Side-chain changes in a nanobody directed at an Inquilinus DUF3828 protein

The surface that this nanobody (VHH) covers on its target, a DUF3828 domain-containing protein from Inquilinus, spans a stretch of helix, several strands and their neighbouring loops. All structures and binding effects described here are inferred by computation, and none is measured.

Target sequence: MRRLLPALLLAAGIGAAAPAEAAAPACPSTDIDAFLKAFIDDVAVQRAFTAQPLHDQYVDATADPEPRPVTQMLSEPALTFPVIPTRNERATLGLEQTWLERGDQRAVLRLAKPDTDLQLTYVFRKQGCWQLVERQDDSL

Starting binder: QLQLVESGGGLVQAGGSMRLSCAASGSISKKIIGWHRQAPGKQRELVAAIYGEGTDYDDSVKGRFTISRDNTKNTVYLQMNSLKVEDTAVYYCARYGASLSPGGYWGQGTQVTVSS

Modelled complex:
């Protein structure tokens, strides 16, 4: 004689684990300078405001008979972060920033180390908010 | 692509010295090569770079670390003197250039552990 107690099903209050998307960051600014500052400092901002696939170009300095540009389209996981020199790298290398273009819808940033061949170009387009759409490494 | 392999790490007492090596698969004579480090739970940071005739150092290592290269061996060195516990990290070398680049430029690194 064993009485089966009615199992009270307590719904375990597992709140549905919200999928662990941190809320996508809001647009840091529609001003390119303020946007760039936030973009450099925060990988979450970089991830949210980098086009995937990213148009990525570099120079194959070992190509025969001469150095040759190589173009690739990158998405995660092949696209890694940070996508732009960190604050530490900019300070330690003394990178010089120049705006090659600075319009309302398109901005082109160059980072270069004086007296070297290090030359990096970043193309931003504004589609509501700024977005990195192209990266070029012209270093040999 | 130029491939870079780090070696020379290990355990050392505070105040000690250690030399790291970065062996390249090809010519480094015109490249910008950086040594980076990453301590547990911290962002990777550039500590030294060599390019042309010049070198640059993070302030935390100036006067203690020296970056150099031997173009005939395609090797970059990091001489670390007066080591501190806070220098404990995995050390990586990387070519600047396709830099920030797709996943392929960070090797396994070499562990440096500085004991007190």
């Amino acid at each position: 004689m064993r009485r089966l107690l009615p199992a009270l099903l307590l719904a375990a209050g597992i709140g549905a684990a919200a999928p662990a998307e941190a809320a996508a960051p809001a647009c840091p600014s529609t001003d390119i300078d303020a946007f760039l500052k936030a973009f450099i400092d925060d990988v979450a901002v970089q991830r949210a405001f980098t086009a995937q696939p990213l148009h990525d170009q570099y120079v194959d300095a070992t190509a025969d008979p001469e150095p040759r540009p190589v173009t690739q389209m990158l998405s995660e996981p092949a696209l890694t972060f940070p996508v732009i020199p960190t604050r530490n790298e900019r300070a330690t290398l003394g990178l010089e920033q120049t705006w090659l273009e600075r319009g309302d819808q398109r901005a082109v940033l160059r980072l270069a180390k004086p007296d070297t061949d290090l030359q990096l170009t970043y193309v931003f387009r504004k589609q509501g908010c700024w977005q990195l759409v192209e990266r070029q490494d012209d270093s040999l | 692509q130029l491939q870079l392999v780090e070696s020379g790490g290990g355990l050392v007492q505070a105040g000690g010295s250690m030399r790291l090596s970065c062996a390249a698969s090809g010519s480094i004579s015109k490249k910008i090569i950086g040594w980076h480090r990453q301590a547990p739970g911290k962002q990777r940071e550039l500590v030294a770079a060599i390019y042309g005739e010049g070198t640059d150092y993070d302030d935390s290592v100036k006067g203690r670390f020296t970056i150099s290269r031997d173009n005939t061996k395609n090797t970059v060195y990091l001489q670390m003197n007066s080591l501190k516990v806070e220098d404990t990290a995995v050390y990586y070398c990387a070519r600047y250039g396709a830099s920030l680049s797709p996943g392929g430029y960070w090797g396994q690194g070499t562990q440096v552990t500085v004991s007190s």

Numbering is sequential along each chain and follows no antibody scheme. Residues belong to the binder unless marked as the target's. At the start, Ile32 in CDR1 rests on target Thr116 and Leu118, Tyr51 and Asp56 in CDR2 meet target Lys113, and Tyr96 in CDR3 lies against target Glu89, Leu93 and Leu118. Each round edits the reference, the best design so far, and is compared with it.

1. What p.Lys31Leu + p.Gly97Leu + p.Ala98Val does to predicted binding, relative to the start, is improve it greatly. Leu31 grazes target Ala61 and Leu140, where lysine grazed only the latter. In CDR3, Leu97 and Val98 hold no steady contact, and the backbone hydrogen bond from Ala98 to target Asp137 is lost. The pose shifts, and these contacts do not explain the gain. The variant becomes the reference.

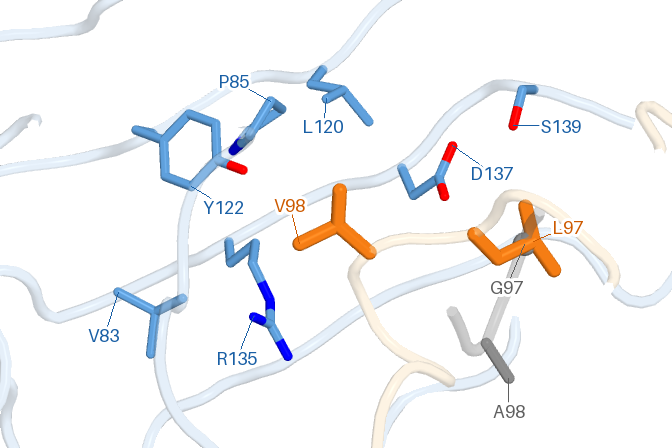
p.Ala98Val and p.Gly97Leu near target Leu120, Arg135 and Asp137, with the old binder laid onto the new pose, old side chains gray, new ones orange and target residues blue. Each close-up shows one of several predicted models, with close polar atoms joined by dashes; the text follows the consensus of the predictions, so the two can differ.

2. What p.Tyr96Gly + p.Leu97Phe + p.Ser99Thr does is reduce predicted binding. Gly96 gives up the tyrosine's packing on target Leu93 and Leu118, while Phe97 reaches those leucines and target Pro85, Glu89 and Leu120. Thr99 remains peripheral. A ring at 97 apparently cannot make up for the one removed from 96, and the reference stands.

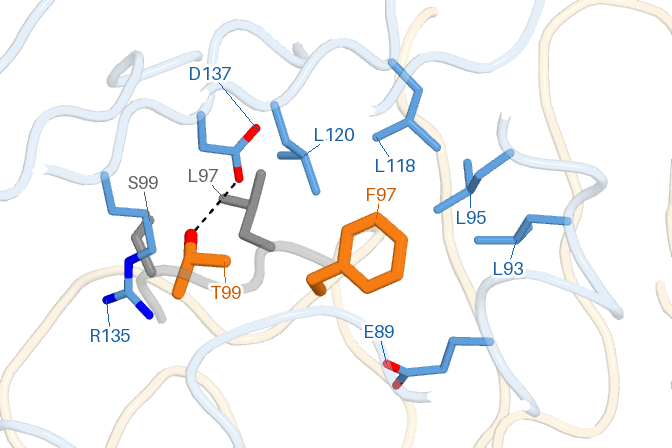
p.Leu97Phe and p.Ser99Thr with target Glu89, Leu93, Leu118 and Arg135.

3. The p.Tyr51Asn + p.Asp56Thr variant is set against the reference, and its computed binding is far inferior. In the reference, Tyr51 lies against target Lys113, while Asp56 forms a salt bridge with that lysine and touches target Leu93. The variant cannot be placed reliably and is dropped. Removing both a ring and a negative charge beside the lysine is a plausible cause.

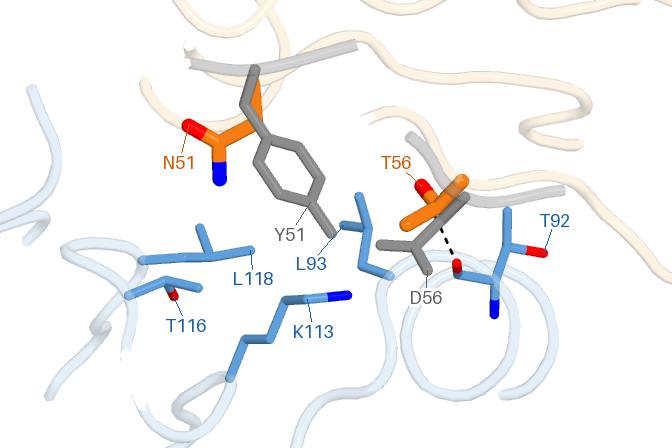
p.Asp56Thr and p.Tyr51Asn with target Leu93, Lys113 and Thr116.

4. With p.Gly54Asp + p.Tyr96Phe + p.Ser101Gly in place, the target is predicted to be engaged about as well as by the reference. Phe96 keeps the contacts with target Leu93 and Leu118 and adds target Pro85, while Asp54 and Gly101 have no lasting partner. The ring at 96 seems to matter more here than its hydroxyl. The edits are not carried forward.

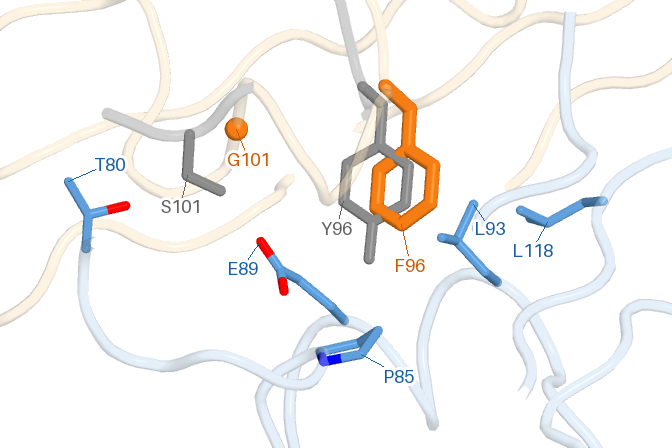
p.Tyr96Phe and p.Ser101Gly with target Thr80, Pro85, Leu93 and Leu118.

5. Compared with the reference, p.Tyr51Phe + p.Leu97Phe + p.Ser99Arg produces looser modelled binding. Phe51 retains target Lys113 and adds target Thr116, and Phe97 settles against target Pro85, Glu89, Leu93 and Leu120. Arg99 trades a faint contact with target Arg135 for one with target Thr80. The added packing leaves the loss unexplained, and the variant is set aside.

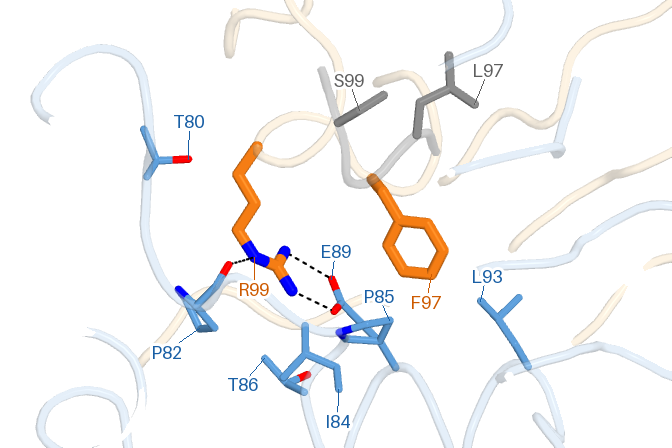
p.Ser99Arg and p.Leu97Phe near target Thr80, Pro85 and Glu89, with the old binder laid onto the new pose.

6. p.Arg95Met + p.Leu97Gln + p.Ser101His: essentially no change in predicted binding. Met95, like the arginine it replaces, hardly reaches the target. In a shifted pose, Gln97 hydrogen-bonds to the backbone of target Ser139, and His101 to target Asp56 and Asp137. These new bonds may only repay the cost of stripping water from polar groups. The reference is unchanged.

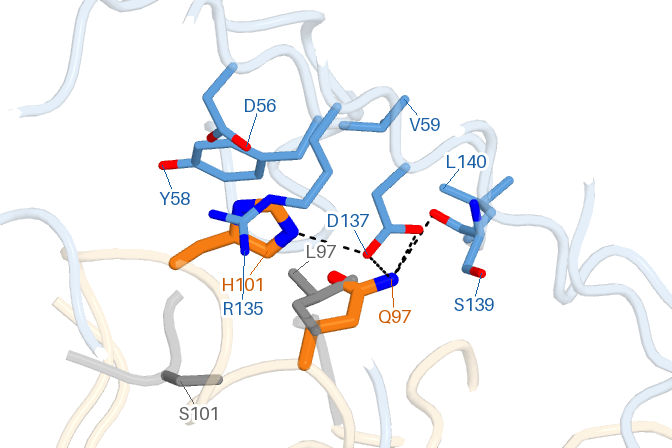
p.Leu97Gln and p.Ser101His with target Asp56, Tyr58, Asp137 and Ser139.

7. What p.Leu31Trp + p.Tyr51Asp + p.Ser99Trp does to computed binding is reduce it. Trp31 loses the leucine's light contacts, and Trp99 merely brushes target Glu89. Asp51 only skims target Lys113, where tyrosine packed, suggesting that a short carboxylate is a poor substitute for nonpolar bulk here, even beside a lysine. None of the edits is kept.

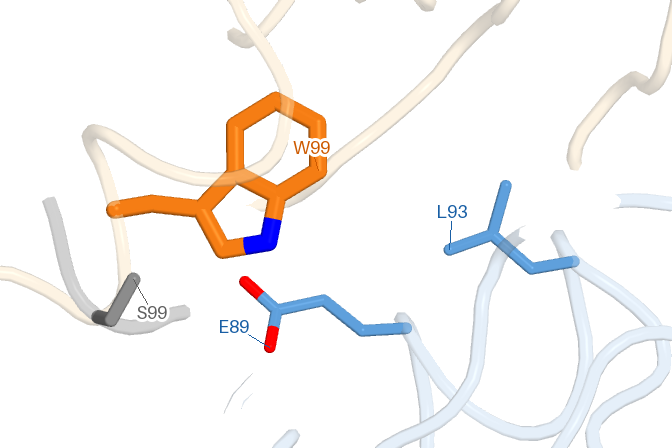
p.Ser99Trp near target Glu89 and Leu93, with the old binder laid onto the new pose.

8. The predicted effect of p.Asp56Tyr + p.Pro102His is to reduce binding sharply. No dependable pose emerges, and the variant is discarded. Pro102 has no steady contact in the reference, whereas Asp56 pairs with target Lys113, so the lost charge is the likelier cause, although the edits are not tested apart.

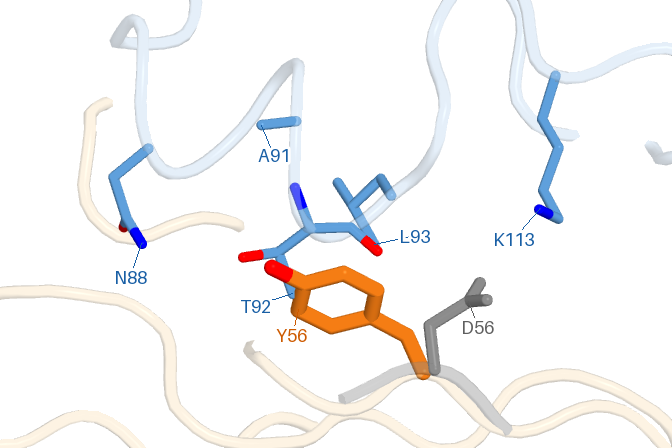
p.Asp56Tyr near target Thr92, Leu93 and Lys113, with the variant laid onto the earlier design's pose.

9. Set against the reference, p.Ile32Val + p.Pro102Ser is inferior in modelled binding. Val32 still rests on target Leu118, and Ser102 gains hydrogen bonds to target Asp56 and Arg135, so the contacts offer no clear cause. Valine may fill the space less fully, or removing proline may loosen CDR3. The reference holds.

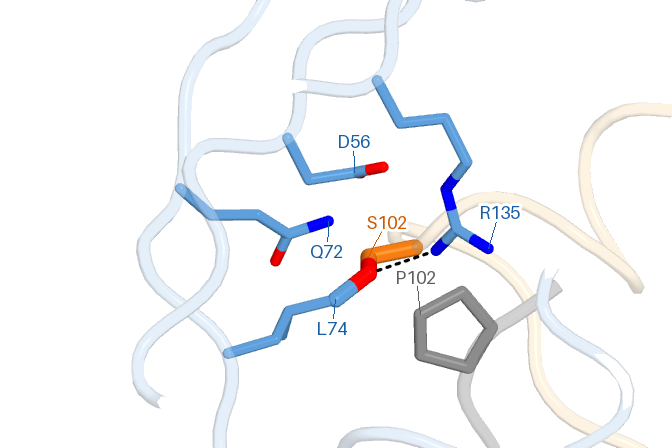
p.Pro102Ser near target Asp56, Leu74 and Arg135, with the old binder laid onto the new pose.

10. With p.Tyr51Ile + p.Leu100Lys in place, the target is predicted to be engaged better than by the reference. Ile51 packs against target Thr116 as well as Lys113, and Lys100 grazes target Thr80, where leucine had no stable partner. Hydrogen bonds appear elsewhere: between the backbones of Ile32 and target Leu140, from Arg95 to the backbone of target Val59, and from Tyr96 to target Glu89. Together the edits may seat the whole binder more closely, and both pass into the reference.

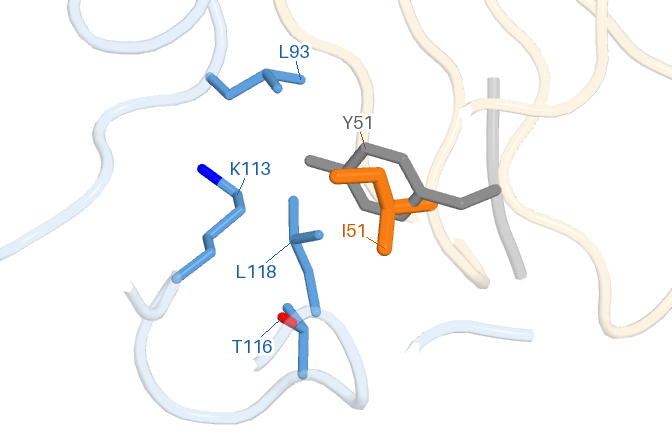
p.Tyr51Ile with target Leu93, Lys113, Thr116 and Leu118.

11. Compared with the new reference, p.Leu31Met + p.Asp58Ser + p.Tyr96Trp produces tighter predicted binding. Trp96 preserves the hydrogen bond to target Glu89 and extends the packing from target Leu93 and Leu118 to Pro85 and Leu120. Indole, a broad ring with a hydrogen-bond donor, seems suited to this hydrophobic patch with an acidic edge. Met31 lies on target Ala61 as well as Leu140, while Ser58 gives up hydrogen bonds to target Asn88 and Thr92. The credit cannot be divided, and all three edits join the reference.

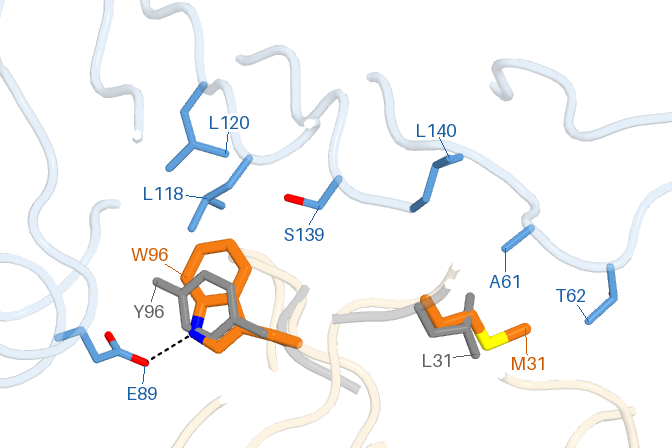
p.Tyr96Trp and p.Leu31Met with target Ala61, Glu89, Leu118, Leu120 and Leu140.

12. p.Lys30Leu + p.Lys100Arg: a worse binder, by prediction. In the current reference, Lys100 makes a salt bridge with target Glu89 and a backbone hydrogen bond to target Thr80. Arg100 keeps the bridge but moves the backbone bond to target Arg135, and position 30 stays marginal. The cost may lie elsewhere, since Arg95 loses its bonds to target Val59 and Ser139, and Ile32 leaves target Ser139. Neither edit is retained.

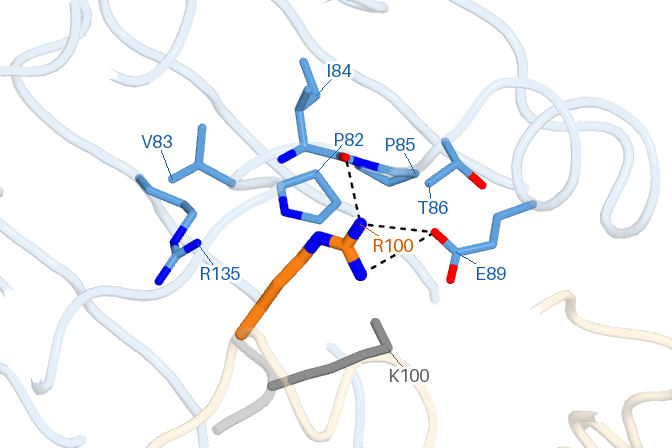
p.Lys100Arg with target Pro85, Glu89 and Arg135.

13. What p.Asp56Asn + p.Arg95Leu + p.Ser99Arg does to expected binding is reduce it greatly. Asn56 replaces the salt bridge to target Lys113 with a hydrogen bond, and Leu95 loses the arginine's hold on target Val59, Ser139 and Leu140. As the pose shifts, Arg99 pairs with target Glu89, whose bond to Trp96 disappears. The new charge pair apparently cannot offset these losses, and the reference stands.

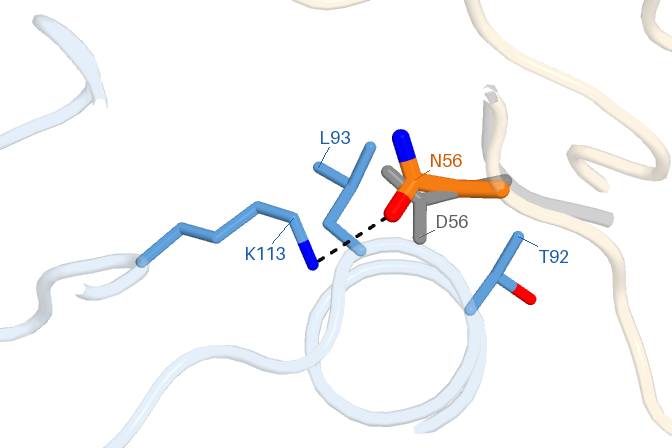
p.Asp56Asn with target Thr92, Leu93 and Lys113.

14. What p.Asp56Asn + p.Ser58Asp + p.Trp96Arg does is cut predicted binding severely. Asn56 again forfeits the salt bridge, although Asp58 regains a hydrogen bond to target Asn88. In an altered pose, Arg96 leaves the hydrophobic patch and only brushes target Tyr58, Val59 and Asp137. A charged side chain is probably ill suited to covering the target's leucines. The variant is dropped.

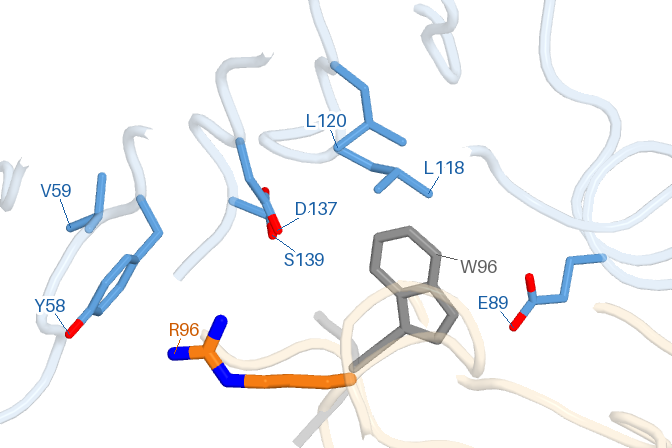
p.Trp96Arg with target Tyr58, Glu89, Leu118 and Asp137.

15. The p.Ile32Val + p.Ser58Asp + p.Lys100Leu variant is set against the reference, and its computed binding is far inferior. Val32 keeps its backbone bond but no longer reaches target Ser139, and Asp58 makes only glancing contacts. Leu100 lies against target Tyr58 and Asp137, abandoning the lysine's bonds to target Thr80 and Glu89. Lost packing and a lost charge pair may both contribute, and the edits are not kept.

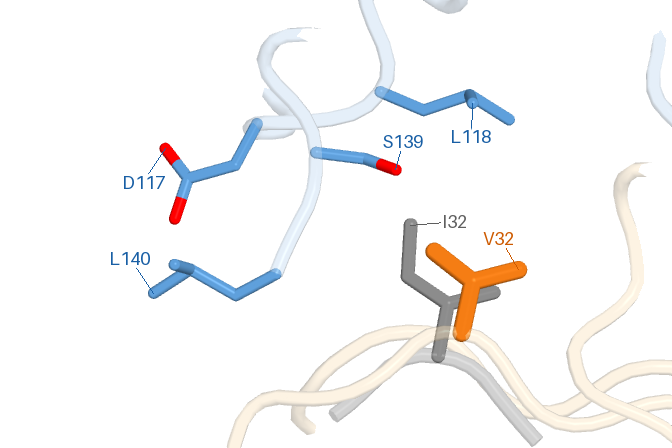
p.Ile32Val with target Leu118, Ser139 and Leu140.

16. With p.Met31Lys + p.Ile32Val + p.Ser58Asp in place, modelled engagement of the target is far worse than for the reference. Lys31 scarcely meets target Leu140, and Val32 loses all steady contact, including its backbone bond. Asp58 bonds to target Asn88, but Trp96 loses its bond to target Glu89. This suggests that hydrophobic bulk in CDR1 helps hold the target's C-terminal end. The reference remains.

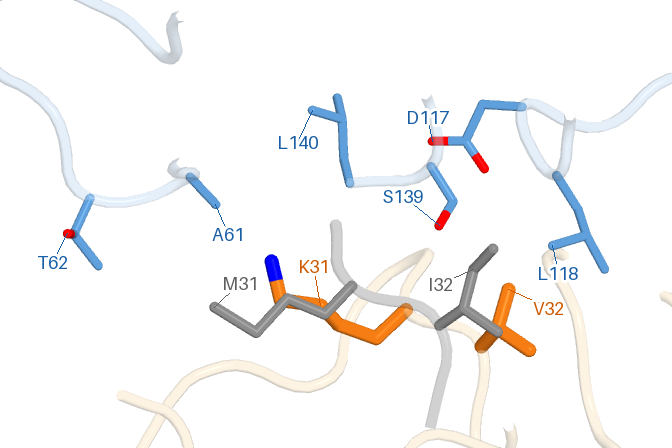
p.Ile32Val and p.Met31Lys with target Ala61, Leu118, Ser139 and Leu140.

17. Compared with the reference, p.Arg95Ile + p.Lys100Arg + p.Ser101Glu produces much looser predicted binding. The Ile95 side chain cannot donate the arginine's hydrogen bonds to the target backbone. Arg100 turns from target Glu89 to target Asp56 and Asp137, Glu101 grazes target Thr80, and Met31 loses its packing. Replacing Arg95 may cost more than in round 6 because it now has bonds to lose. The variant is set aside.

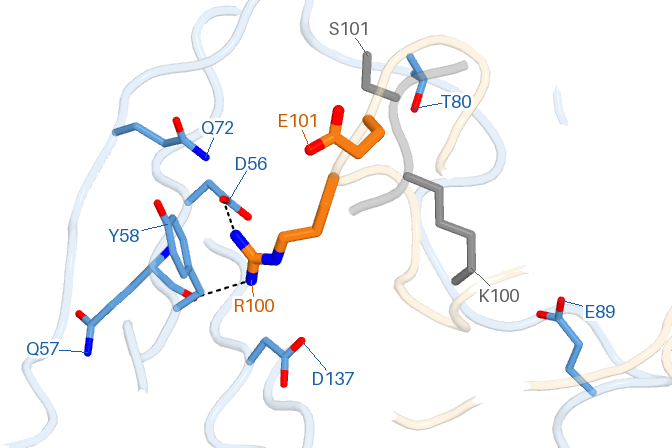
p.Lys100Arg and p.Ser101Glu with target Asp56, Thr80, Glu89 and Asp137.

18. p.Asp56Ser + p.Trp96Gly: a far worse binder, as computed. Ser56 still touches target Leu93 but offers target Lys113 only a hydrogen bond. Gly96 loses every contact of the indole, and the pose shifts. Both the missing charge and the missing ring probably contribute, and neither edit is adopted.

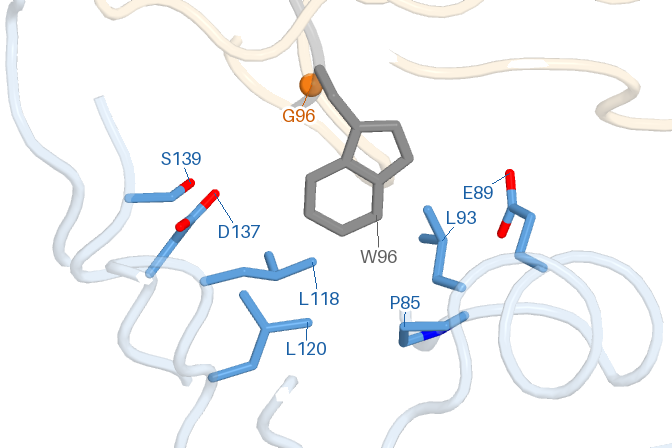
p.Trp96Gly with target Pro85, Glu89, Leu93, Leu118 and Leu120.

The best design overall comes from round 11. It carries p.Lys31Met + p.Tyr51Ile + p.Asp58Ser + p.Tyr96Trp + p.Gly97Leu + p.Ala98Val + p.Leu100Lys, is predicted to bind far better than the start, and has a confidently modelled interface.

Final binder: QLQLVESGGGLVQAGGSMRLSCAASGSISKMIIGWHRQAPGKQRELVAAIIGEGTDYSDSVKGRFTISRDNTKNTVYLQMNSLKVEDTAVYYCARWLVSKSPGGYWGQGTQVTVSS

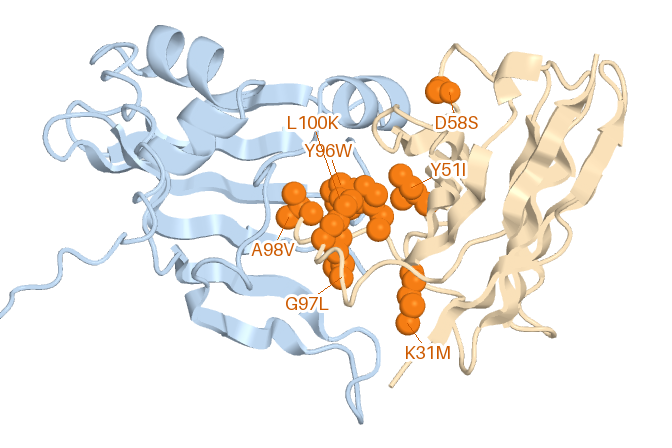
The whole final complex, with the target pale blue, the binder pale orange and side chains that differ from the start as orange spheres.

Against this target, the predictions favour a large aromatic residue at 96, with tryptophan covering target Pro85, Leu93, Leu118 and Leu120 while bonding to target Glu89. They also favour Asp56 opposite target Lys113, with nonpolar Ile51 alongside. Hydrophobic Met31 and Ile32 and the hydrogen-bond donor Arg95 hold the target's C-terminal end. Val98 supplies compact packing on target Ile84, Pro85 and Leu120, Lys100 provides a positive charge for target Glu89, and framework Leu46, never edited, rests on the helix.

The predictions disfavour replacing Asp56, since every variant that does so fares far worse. They also weigh against glycine or arginine at 96, valine at 32, short polar residues at 51, aliphatic replacements for an engaged Arg95, and a return to aspartate at 58. Each preference is inferred from combined edits, but together they favour preserving these central contacts over adding new ones at their expense.